Researcher: The target is a DUF4760 domain-containing protein from Paracoccaceae: MSDLFSRLGSPEWQWIWAALQTFTLIGGFYFVIRQIRLAQVQNSISHLNFFREIWISPAILRARRSFNAAPVVADGEIRAHEDVMCLFFNDIGIAIRTGQVDKVHVVRFFGFFVEGYWLLMSEQIQRCRDRASDPSIYGSFERLYEIVIQENERYGLGTLTASRLGMFVKEEAALANFYLDAPA

The starting binder is a nanobody, numbered sequentially rather than by an antibody scheme: QVQLVESGGGSVQAGGSLRLSCAASGSTVDIAVTGWYRQAPGKQRELVAAISSFAFTNYADFVKGRFTISRDNAKNTVYLQMNSLKPEDTAVYYCKARVIDPDDDGENSSYWGQGTQVTVSS

In silico complex, binder last:
């Protein structure tokens, strides 16, 4: 009985062991590649979820609400709530450029807000750039807006009117207050 | 003024499903966001899910993947589909709506329903 198993080292079985080694190496290589791909996907999902969590944080909600109480005045002096919002979208724009998040998911989740806040802030940002002699201020936010507009051409979204921007600000305040005014 | 009427509550076995409805009436065109809170006995009300007029959705961590919020604009109704229900989901579920006030954005812009009981048996 044990003689049958001892023959597994014979020359005719050496070919079979070589084939098994080859398939094991190929399988191991495939497994490593799959692990790298899974880690890349998990990293992208984590970055998107990070921005989604921040979007409803009390600090961001207060900044979103503050645009109603303190309308943007295009004087080139960036207010604290304006800087908070511009930095939030600038960081998303950087995350897209560096491949940390998928631009299609960003446009689906944030596209409406990116358009609204860019249109509110664009003149103010330009004046800030002029005063500082620095055209790169919030440059990744501007790039994010361009991505959103390119993706939204398929869905028929256009430039917002002044009256629609006023309603956008009131909608954002109502949304922020919904979360901030949670019952005691 | 906005009035909210919840429906679809009841008793169900663990693992079962329920669909809650929040029907809005009155001056509903200005509703910016509608959502669901729940309150278990002896606990504070907590957010379950919310949906904005732009269909932007938000879910509490404890209901992720089990509940889905949706809106039917033609009926002015917001739905909460609750699947894979657990005994800890037992609570009174309240609908809340926040309106855009074109003249004022004060606290009186929020409206609550009367609540609907959800009971999940083990």
């Amino acid at each position: 009985m044990s003689d049958l198993f001892s023959r597994l080292g014979s020359p005719e079985w050496q070919w079979i062991w070589a084939a098994l080694q080859t398939f094991t190496l190929i399988g191991g290589f495939y497994f490593v590649i799959r692990q790298i791909r899974l880690a890349q996907v998990q990293n992208s999902i984590s970055h998107l979820n990070f921005f989604r969590e921040i979007w409803i944080s009390p600090a961001i909600l207060r900044a979103r609400r503050s645009f109603n109480a303190a309308p943007v005045v295009a004087d080139g002096e960036i207010r604290a709530h304006e800087d908070v919002m511009c930095l939030f979208f600038n960081d998303i724009g950087i995350a897209i450029r560096t491949g940390q998040v998928d631009k299609v998911h960003v446009v689906r989740f944030f596209g409406f807000f990116v358009e609204g806040y860019w249109l509110l802030m664009s003149e103010q940002i330009q004046r800030c750039r002029d005063r500082a002699s620095d055209p790169s201020i919030y440059g990744s936010f501007e790039r994010l807006y361009e991505i959103v507009i390119q993706e939204n051409e398929r869905y028929g979204l256009g430039t917002l009117t002044a009256s629609r921007l006023g309603m956008f600000v009131k909608e954002e305040a109502a949304l922020a207050n919904f979360y901030l005014d949670a019952p005691a | 003024q906005v009035q909210l009427v919840e429906s679809g509550g009841g008793s169900v076995q663990a693992g079962g499903s329920l669909r809650l409805s929040c029907a809005a009436s009155g001056s509903t065109v200005d509703i910016a966001v509608t959502g669901w809170y729940r309150q278990a006995p002896g606990k504070q009300r907590e957010l379950v899910a919310a949906i904005s007029s732009f269909a932007f959705t938000n879910y509490a961590d404890f209901v992720k993947g089990r509940f889905t919020i949706s809106r039917d604009n033609a009926k002015n109704t917001v739905y909460l589909q609750m699947n894979s229900l657990k005994p800890e989901d037992t609570a009174v579920y309240y609908c809340k709506a926040r309106v855009i006030d074109p003249d004022d954005d004060g606290e009186n812009s929020s409206y609550w329903g009367q609540g609907t009981q959800v009971t999940v048996s083990s």

Where does it sit?

Modeller: On a mostly helical surface. The target's Phe178 and Tyr179 meet binder residues including Val33, Leu47, Ala50 and Lys96. The binder's CDR2 reaches an aromatic patch formed by target Trp55, Phe109, Phe112 and Phe113, while CDR3 lies along the target from Lys170 to Asp181. All structures and shifts in binding here come from computation, not measurement.

Researcher: The opening round pairs V33E in CDR1 with K96F in CDR3. What happens?

Modeller: Predicted affinity falls. Both original residues rest against target Phe178, and binder Lys96 also hydrogen-bonds to its backbone. The variant has no reliable pose. Burying a charge or losing that bond could each be costly, but their effects cannot be separated.

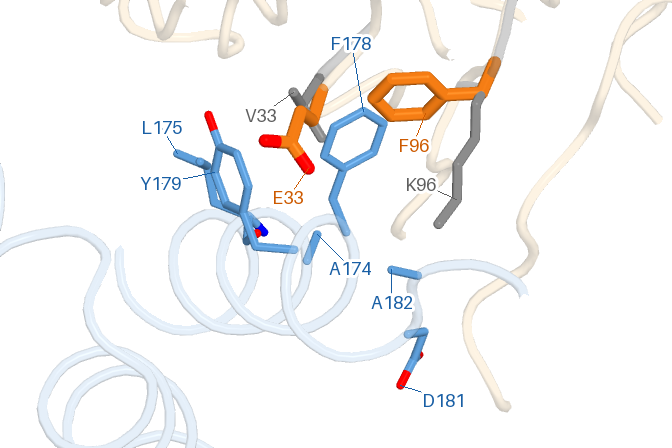
V33E and K96F, overlaid on the earlier pose near target Phe178 and Tyr179, with old side chains gray, new ones orange and target residues blue. Dashes in these pictures mark polar contacts in a single prediction; the text follows the consensus of the predictions, so the two can differ.

Researcher: What about F54Y in CDR2?

Modeller: Predicted affinity rises, making this the incumbent, our best design so far. The ring keeps its contacts with target Phe112, Phe113 and Glu171, and the added hydroxyl allows a hydrogen bond to Glu172. Tyrosine seems suited to this border between aromatic and acidic residues. Binder Asn108 also gains a hydrogen bond to target Asn177.

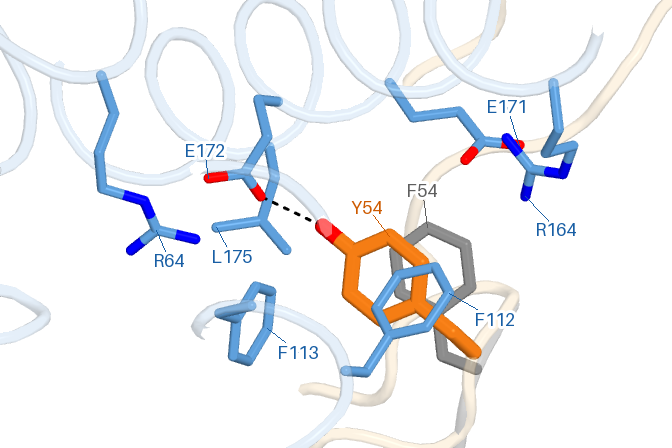
F54Y beside target Phe112, Phe113, Glu171 and Glu172.

Researcher: And D105T in CDR3?

Modeller: Predicted affinity holds about steady, so the incumbent stays. Neither aspartate nor threonine makes lasting contact with the target, which probably explains why removing the charge matters little.

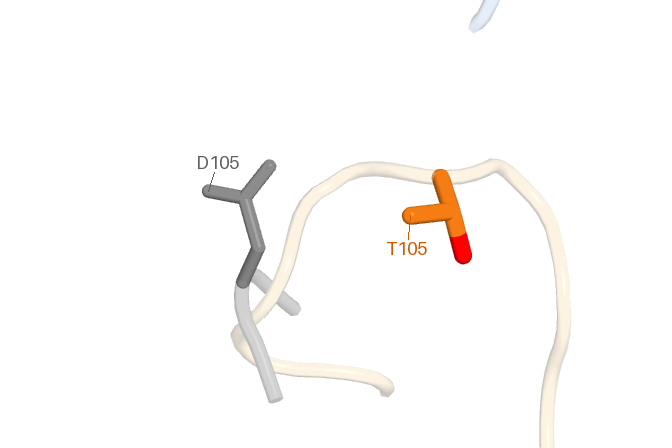
D105T, with the old binder overlaid on the new pose and no target residue near enough to draw.

Researcher: What does Y54A do?

Modeller: It makes predicted affinity fall, and the tyrosine stays. Alanine appears too short to reach the target's Phe112, Phe113 and Glu171, and cannot bond to Glu172. Binder Ser52 picks up target Leu175, but binder Asn108 loses its contacts with Ala174 and Asn177.

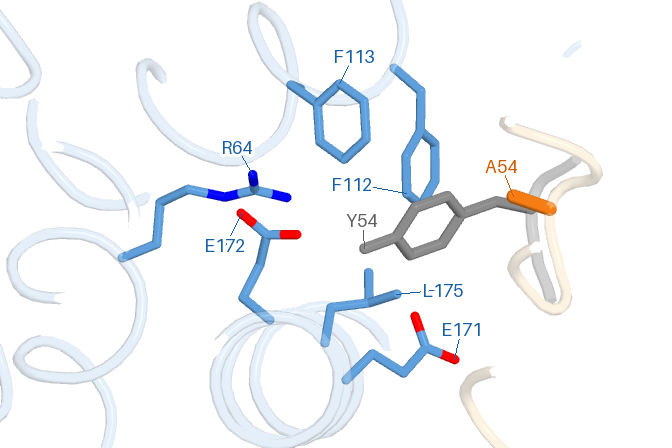
Y54A near target Phe112, Phe113, Glu171 and Glu172.

Researcher: R98E reverses a charge in CDR3. With what result?

Modeller: Predicted affinity is essentially unchanged, and the change is not kept. The salt bridge to target Asp181 goes, as does binder Asn108's bond to Asn177. Yet glutamate still lies against the target's Ala174, Asn177 and Phe178, so this packing may matter more than the charge.

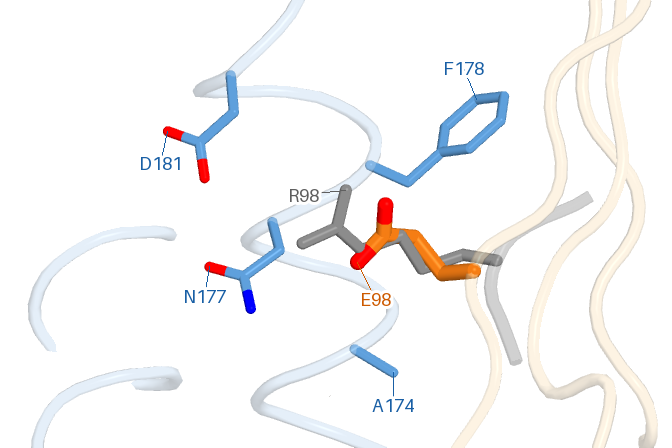
R98E among target Ala174, Asn177, Phe178 and Asp181.

Researcher: How does T57I in CDR2 fare?

Modeller: There is no real shift in predicted affinity, and the incumbent stands. Threonine and isoleucine both merely graze target Arg52, so the more hydrophobic side chain seems to have little to cover.

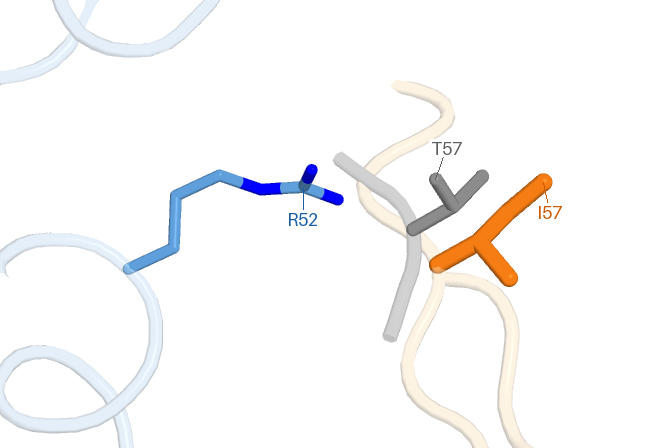
T57I next to target Arg52.

Researcher: What about Y54S?

Modeller: Predicted affinity falls, so Tyr54 remains in the binder. Serine touches target Phe112 but loses Phe113, Glu171 and the bond to Glu172, and binder Asn108 again lets go of Ala174 and Asn177. A hydroxyl apparently needs the ring to carry it into place.

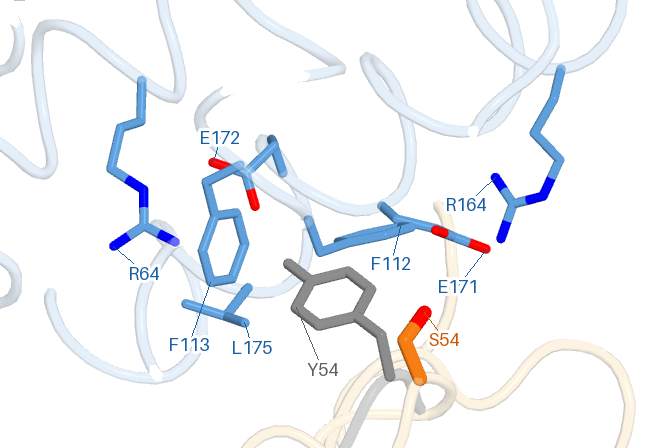
Y54S near target Phe112, Phe113, Glu171 and Glu172.

Researcher: And F56W, also in CDR2?

Modeller: Predicted affinity rises, giving a new incumbent. In the previous one, phenylalanine contacts target Trp55 and Phe113. Tryptophan keeps those, adds Phe109 and Leu175, and hydrogen-bonds to the backbone of Phe109. Its broader ring and NH donor plausibly fit this hydrophobic patch better, although binder Ala50 loses touch with target Tyr179.

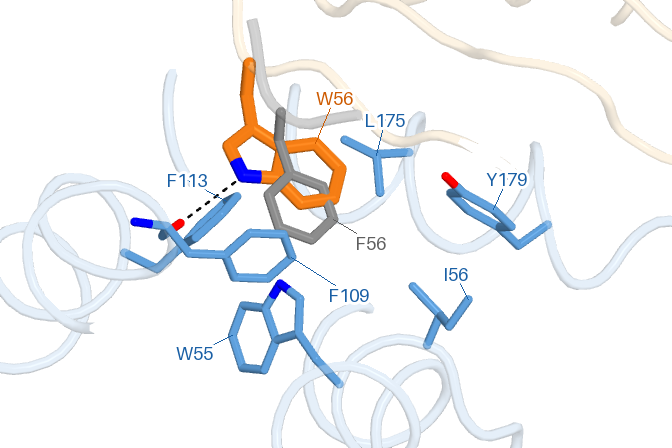
F56W among target Trp55, Phe109, Phe113 and Leu175.

Researcher: What does R98E do with Trp56 in the binder?

Modeller: It leaves predicted affinity about level, and the arginine stays. Again the packing on target Ala174, Asn177 and Phe178 survives while the Asp181 salt bridge disappears. The binder's Tyr37 and Trp112 gain target Ala182, and its Leu47 loses Phe178. The bridge looks dispensable in both backgrounds.

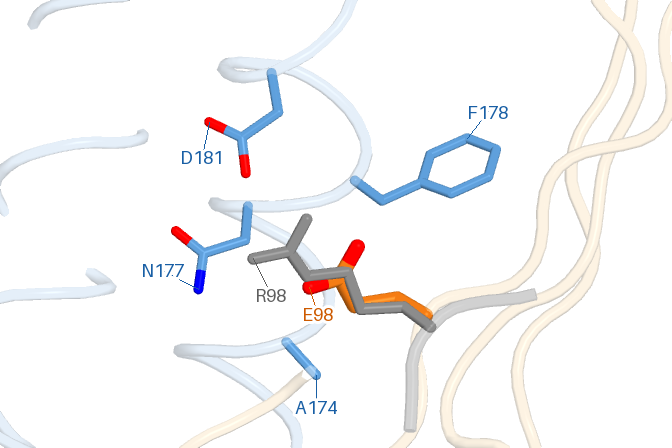
R98E beside target Asn177, Phe178 and Asp181.

Researcher: This round combines G35V in CDR1 with I100H in CDR3. How does it go?

Modeller: Predicted affinity falls sharply, and neither is kept. Binder Gly35 brushes target Phe178, while Ile100 lies against target Lys170, Glu171 and Ala174. No dependable pose emerges for the variant. Valine may crowd the phenylalanine, or histidine may fit poorly where an aliphatic chain sits.

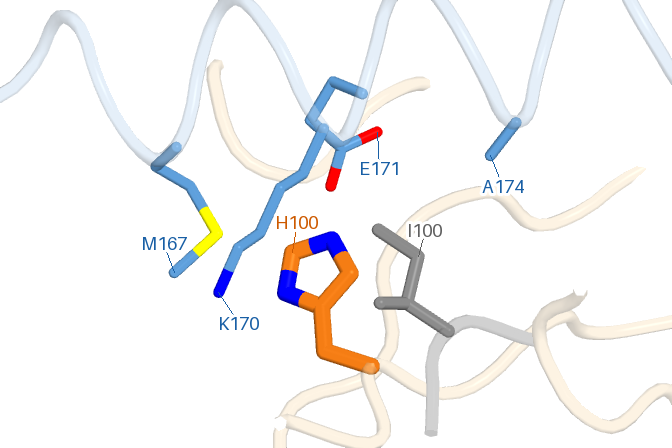
I100H near target Met167, Lys170, Glu171 and Ala174.

Researcher: What about D105T together with N108S, both in CDR3?

Modeller: Predicted affinity rises, and the pair joins the incumbent. Binder Thr105 just skims target Asn68, where aspartate has no steady contact. Binder Ser108 keeps the contact with target Ala174 but gives up the bond to Asn177. The contacts do not explain the gain. D105T alone is neutral in an earlier background, which hints at the serine, but N108S is not tested alone.

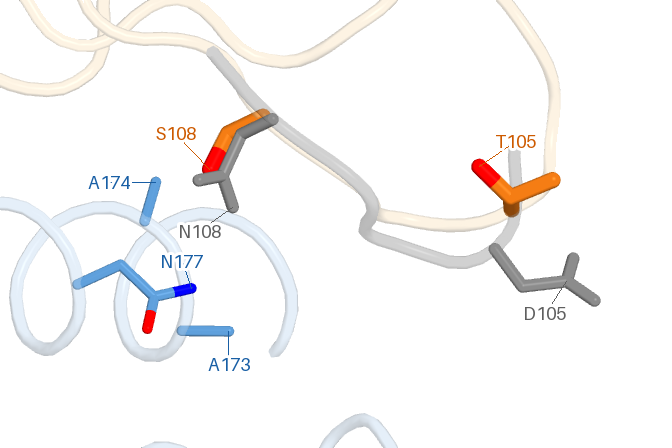
N108S and D105T, with target Ala173, Ala174 and Asn177.

Researcher: And A50S in CDR2 with S110Y in CDR3?

Modeller: A large fall in predicted affinity rules the pair out. Binder Ala50 sits against target Phe178, and binder Ser110 is only just in reach of target Asp181. The variant cannot be placed with confidence, so both a hydroxyl against the ring and excess bulk near the aspartate remain possible causes.

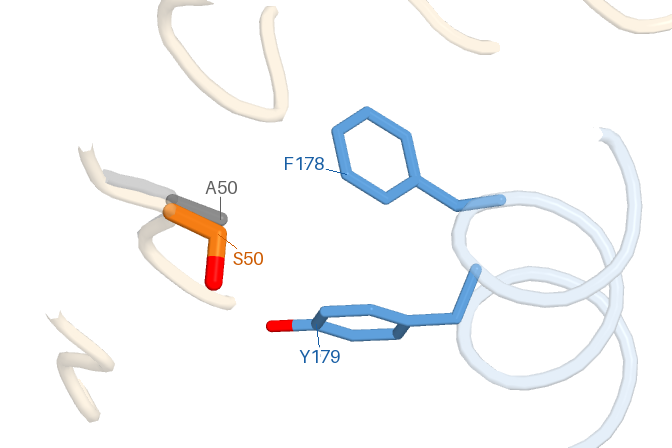
A50S, overlaid on the earlier pose beside target Phe178 and Tyr179.

Researcher: What does A32L in CDR1 do?

Modeller: Predicted affinity falls steeply, and the alanine stays. It only brushes target Glu171 and Ala174, whereas leucine presses on both and on Leu175. Binder Tyr37 gains a bond to the target's Phe178 backbone, but binder Trp56 loses Tyr179. The added bulk may shift the binder, though these contacts hardly explain so large a drop.

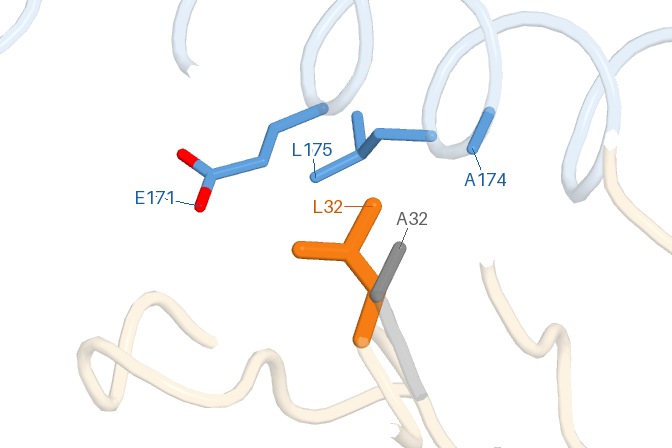
A32L against target Glu171, Ala174 and Leu175.

Researcher: How about D30Y with V33I, both in CDR1?

Modeller: With these, predicted affinity rises and we have a new incumbent. Binder Asp30 scarcely reaches target Met167, while tyrosine rests on Met167 and Glu171 and hydrogen-bonds to the latter. Binder Ile33 extends valine's contact with target Phe178 to Leu175 and Tyr179. Losing a charge near an acidic surface and filling more hydrophobic space could both help, but the credit cannot be divided.

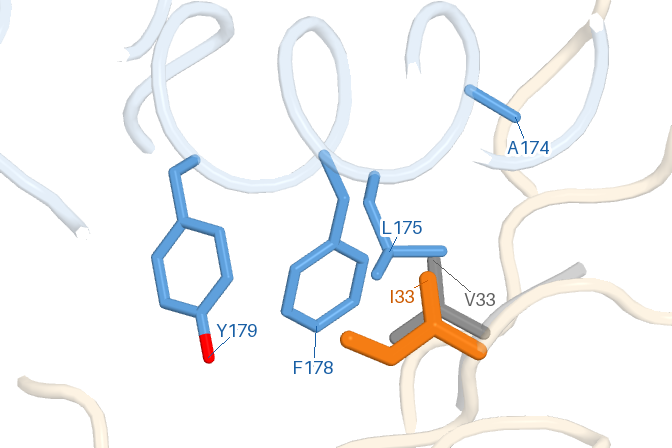
V33I among target Ala174, Leu175, Phe178 and Tyr179.

Researcher: And I33M with N58V in CDR2?

Modeller: Predicted affinity falls a long way, so the incumbent holds. Methionine touches the same target residues as isoleucine: Leu175, Phe178 and Tyr179. Valine still contacts target Tyr179 but cannot make asparagine's hydrogen bond to it, and binder Leu47 loses Phe178. The missing bond is a plausible cause, as is methionine's greater flexibility.

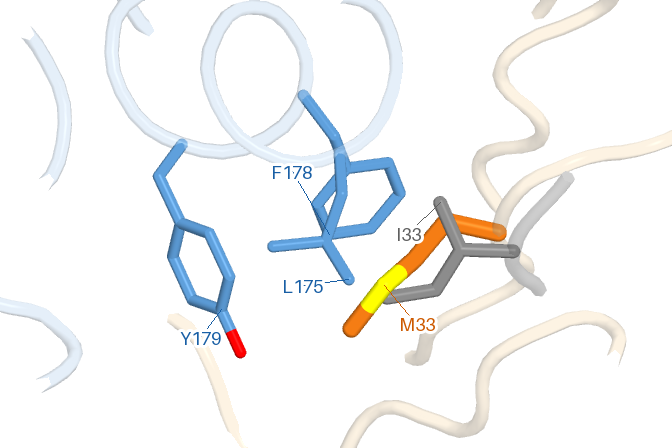
I33M beside target Leu175, Phe178 and Tyr179.

Researcher: What comes of S108E?

Modeller: A fall in predicted affinity, so the serine stays. Serine simply touches target Ala174. Glutamate adds Ala173 and hydrogen-bonds to both Asn177 and the Ala174 backbone, so the contacts alone do not explain the result. Perhaps placing a longer, charged chain against this acid-rich helix costs more than the bonds return.

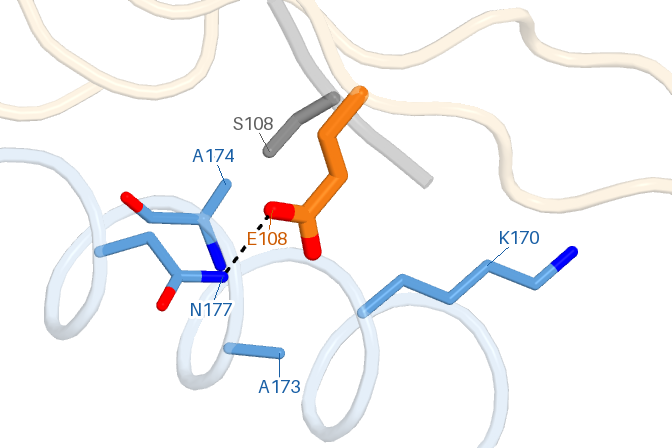
S108E near target Lys170, Ala173, Ala174 and Asn177.

Researcher: What about K96D?

Modeller: Predicted affinity falls heavily, and the change is dropped. Lysine lies along target Phe178 and donates a hydrogen bond to its backbone. The shorter aspartate hardly reaches it and would put a negative charge near target Asp181. Binder Trp56 also loses target Phe109 and Tyr179. New contacts with the target's Met167, Asp181 and Ala182 apparently do not compensate.

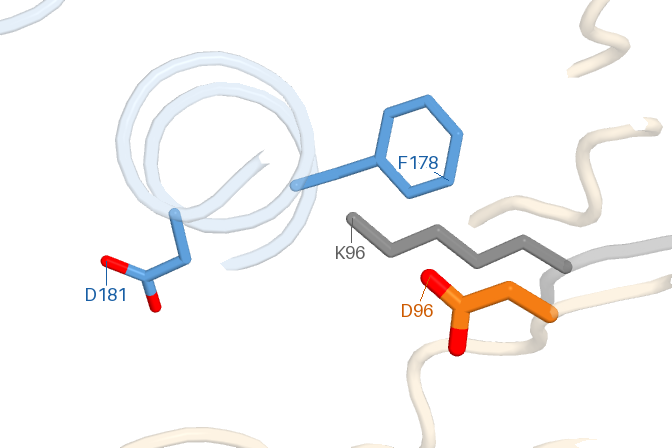
K96D beside target Phe178 and Asp181.

Researcher: And I33Y with G106I in CDR3?

Modeller: Here predicted affinity falls a great deal, leaving the incumbent in place. Binder Ile33 nestles among target Leu175, Phe178 and Tyr179, while binder Gly106 lightly touches target Asn68 and Lys170. The variant has no trustworthy pose. Tyrosine may overfill the space, or isoleucine may restrict a loop that needs glycine's flexibility.

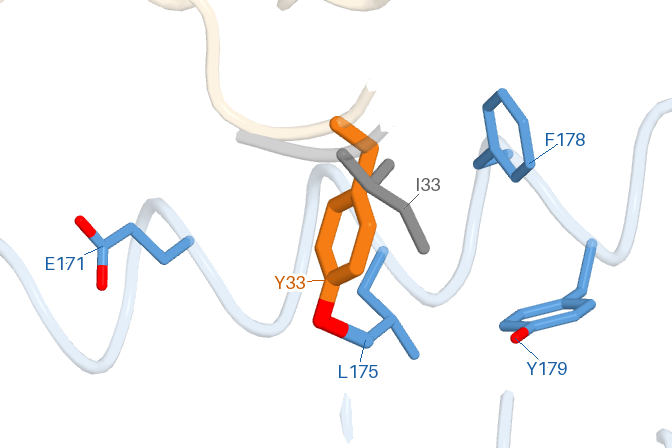
I33Y near target Glu171, Leu175, Phe178 and Tyr179.

Researcher: Which design comes out best overall?

Modeller: The one carrying D30Y, V33I, F54Y, F56W, D105T and N108S: QVQLVESGGGSVQAGGSLRLSCAASGSTVYIAITGWYRQAPGKQRELVAAISSYAWTNYADFVKGRFTISRDNAKNTVYLQMNSLKPEDTAVYYCKARVIDPDDTGESSSYWGQGTQVTVSS

Its predicted affinity is far above that of the start, and its interface is modelled with confidence.

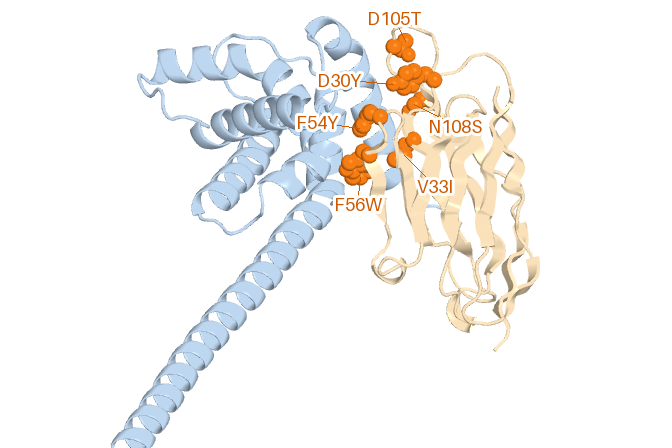
The whole final complex, with the target pale blue, the binder pale orange and side chains that differ from the start as orange spheres.

Researcher: So what does this target want from a binder?

Modeller: The predictions favor large aromatics with hydrogen-bonding groups in CDR2. Binder Tyr54 covers target Phe112 and Phe113 while bonding to Glu172, and binder Trp56 meets target Trp55 and Phe113 while bonding to the Phe109 backbone.

Around the target's Phe178 and Tyr179, they favor a close hydrophobic fit from binder Ile33, Tyr37, Leu47 and Ala50, with hydrogen bonds from Lys96 and Asn58. Binder Tyr30 suits the target's Met167 and Glu171, though its support, like that for Ile33 and Asn58, comes from paired changes. Binder position 98 tolerates either charge with its packing intact, and position 108 seems best kept small and neutral.

The predictions argue against small residues at binder position 54, leucine's bulk at 32, and acidic side chains at 96 or 108. Extra contacts alone do not guarantee that predicted affinity rises.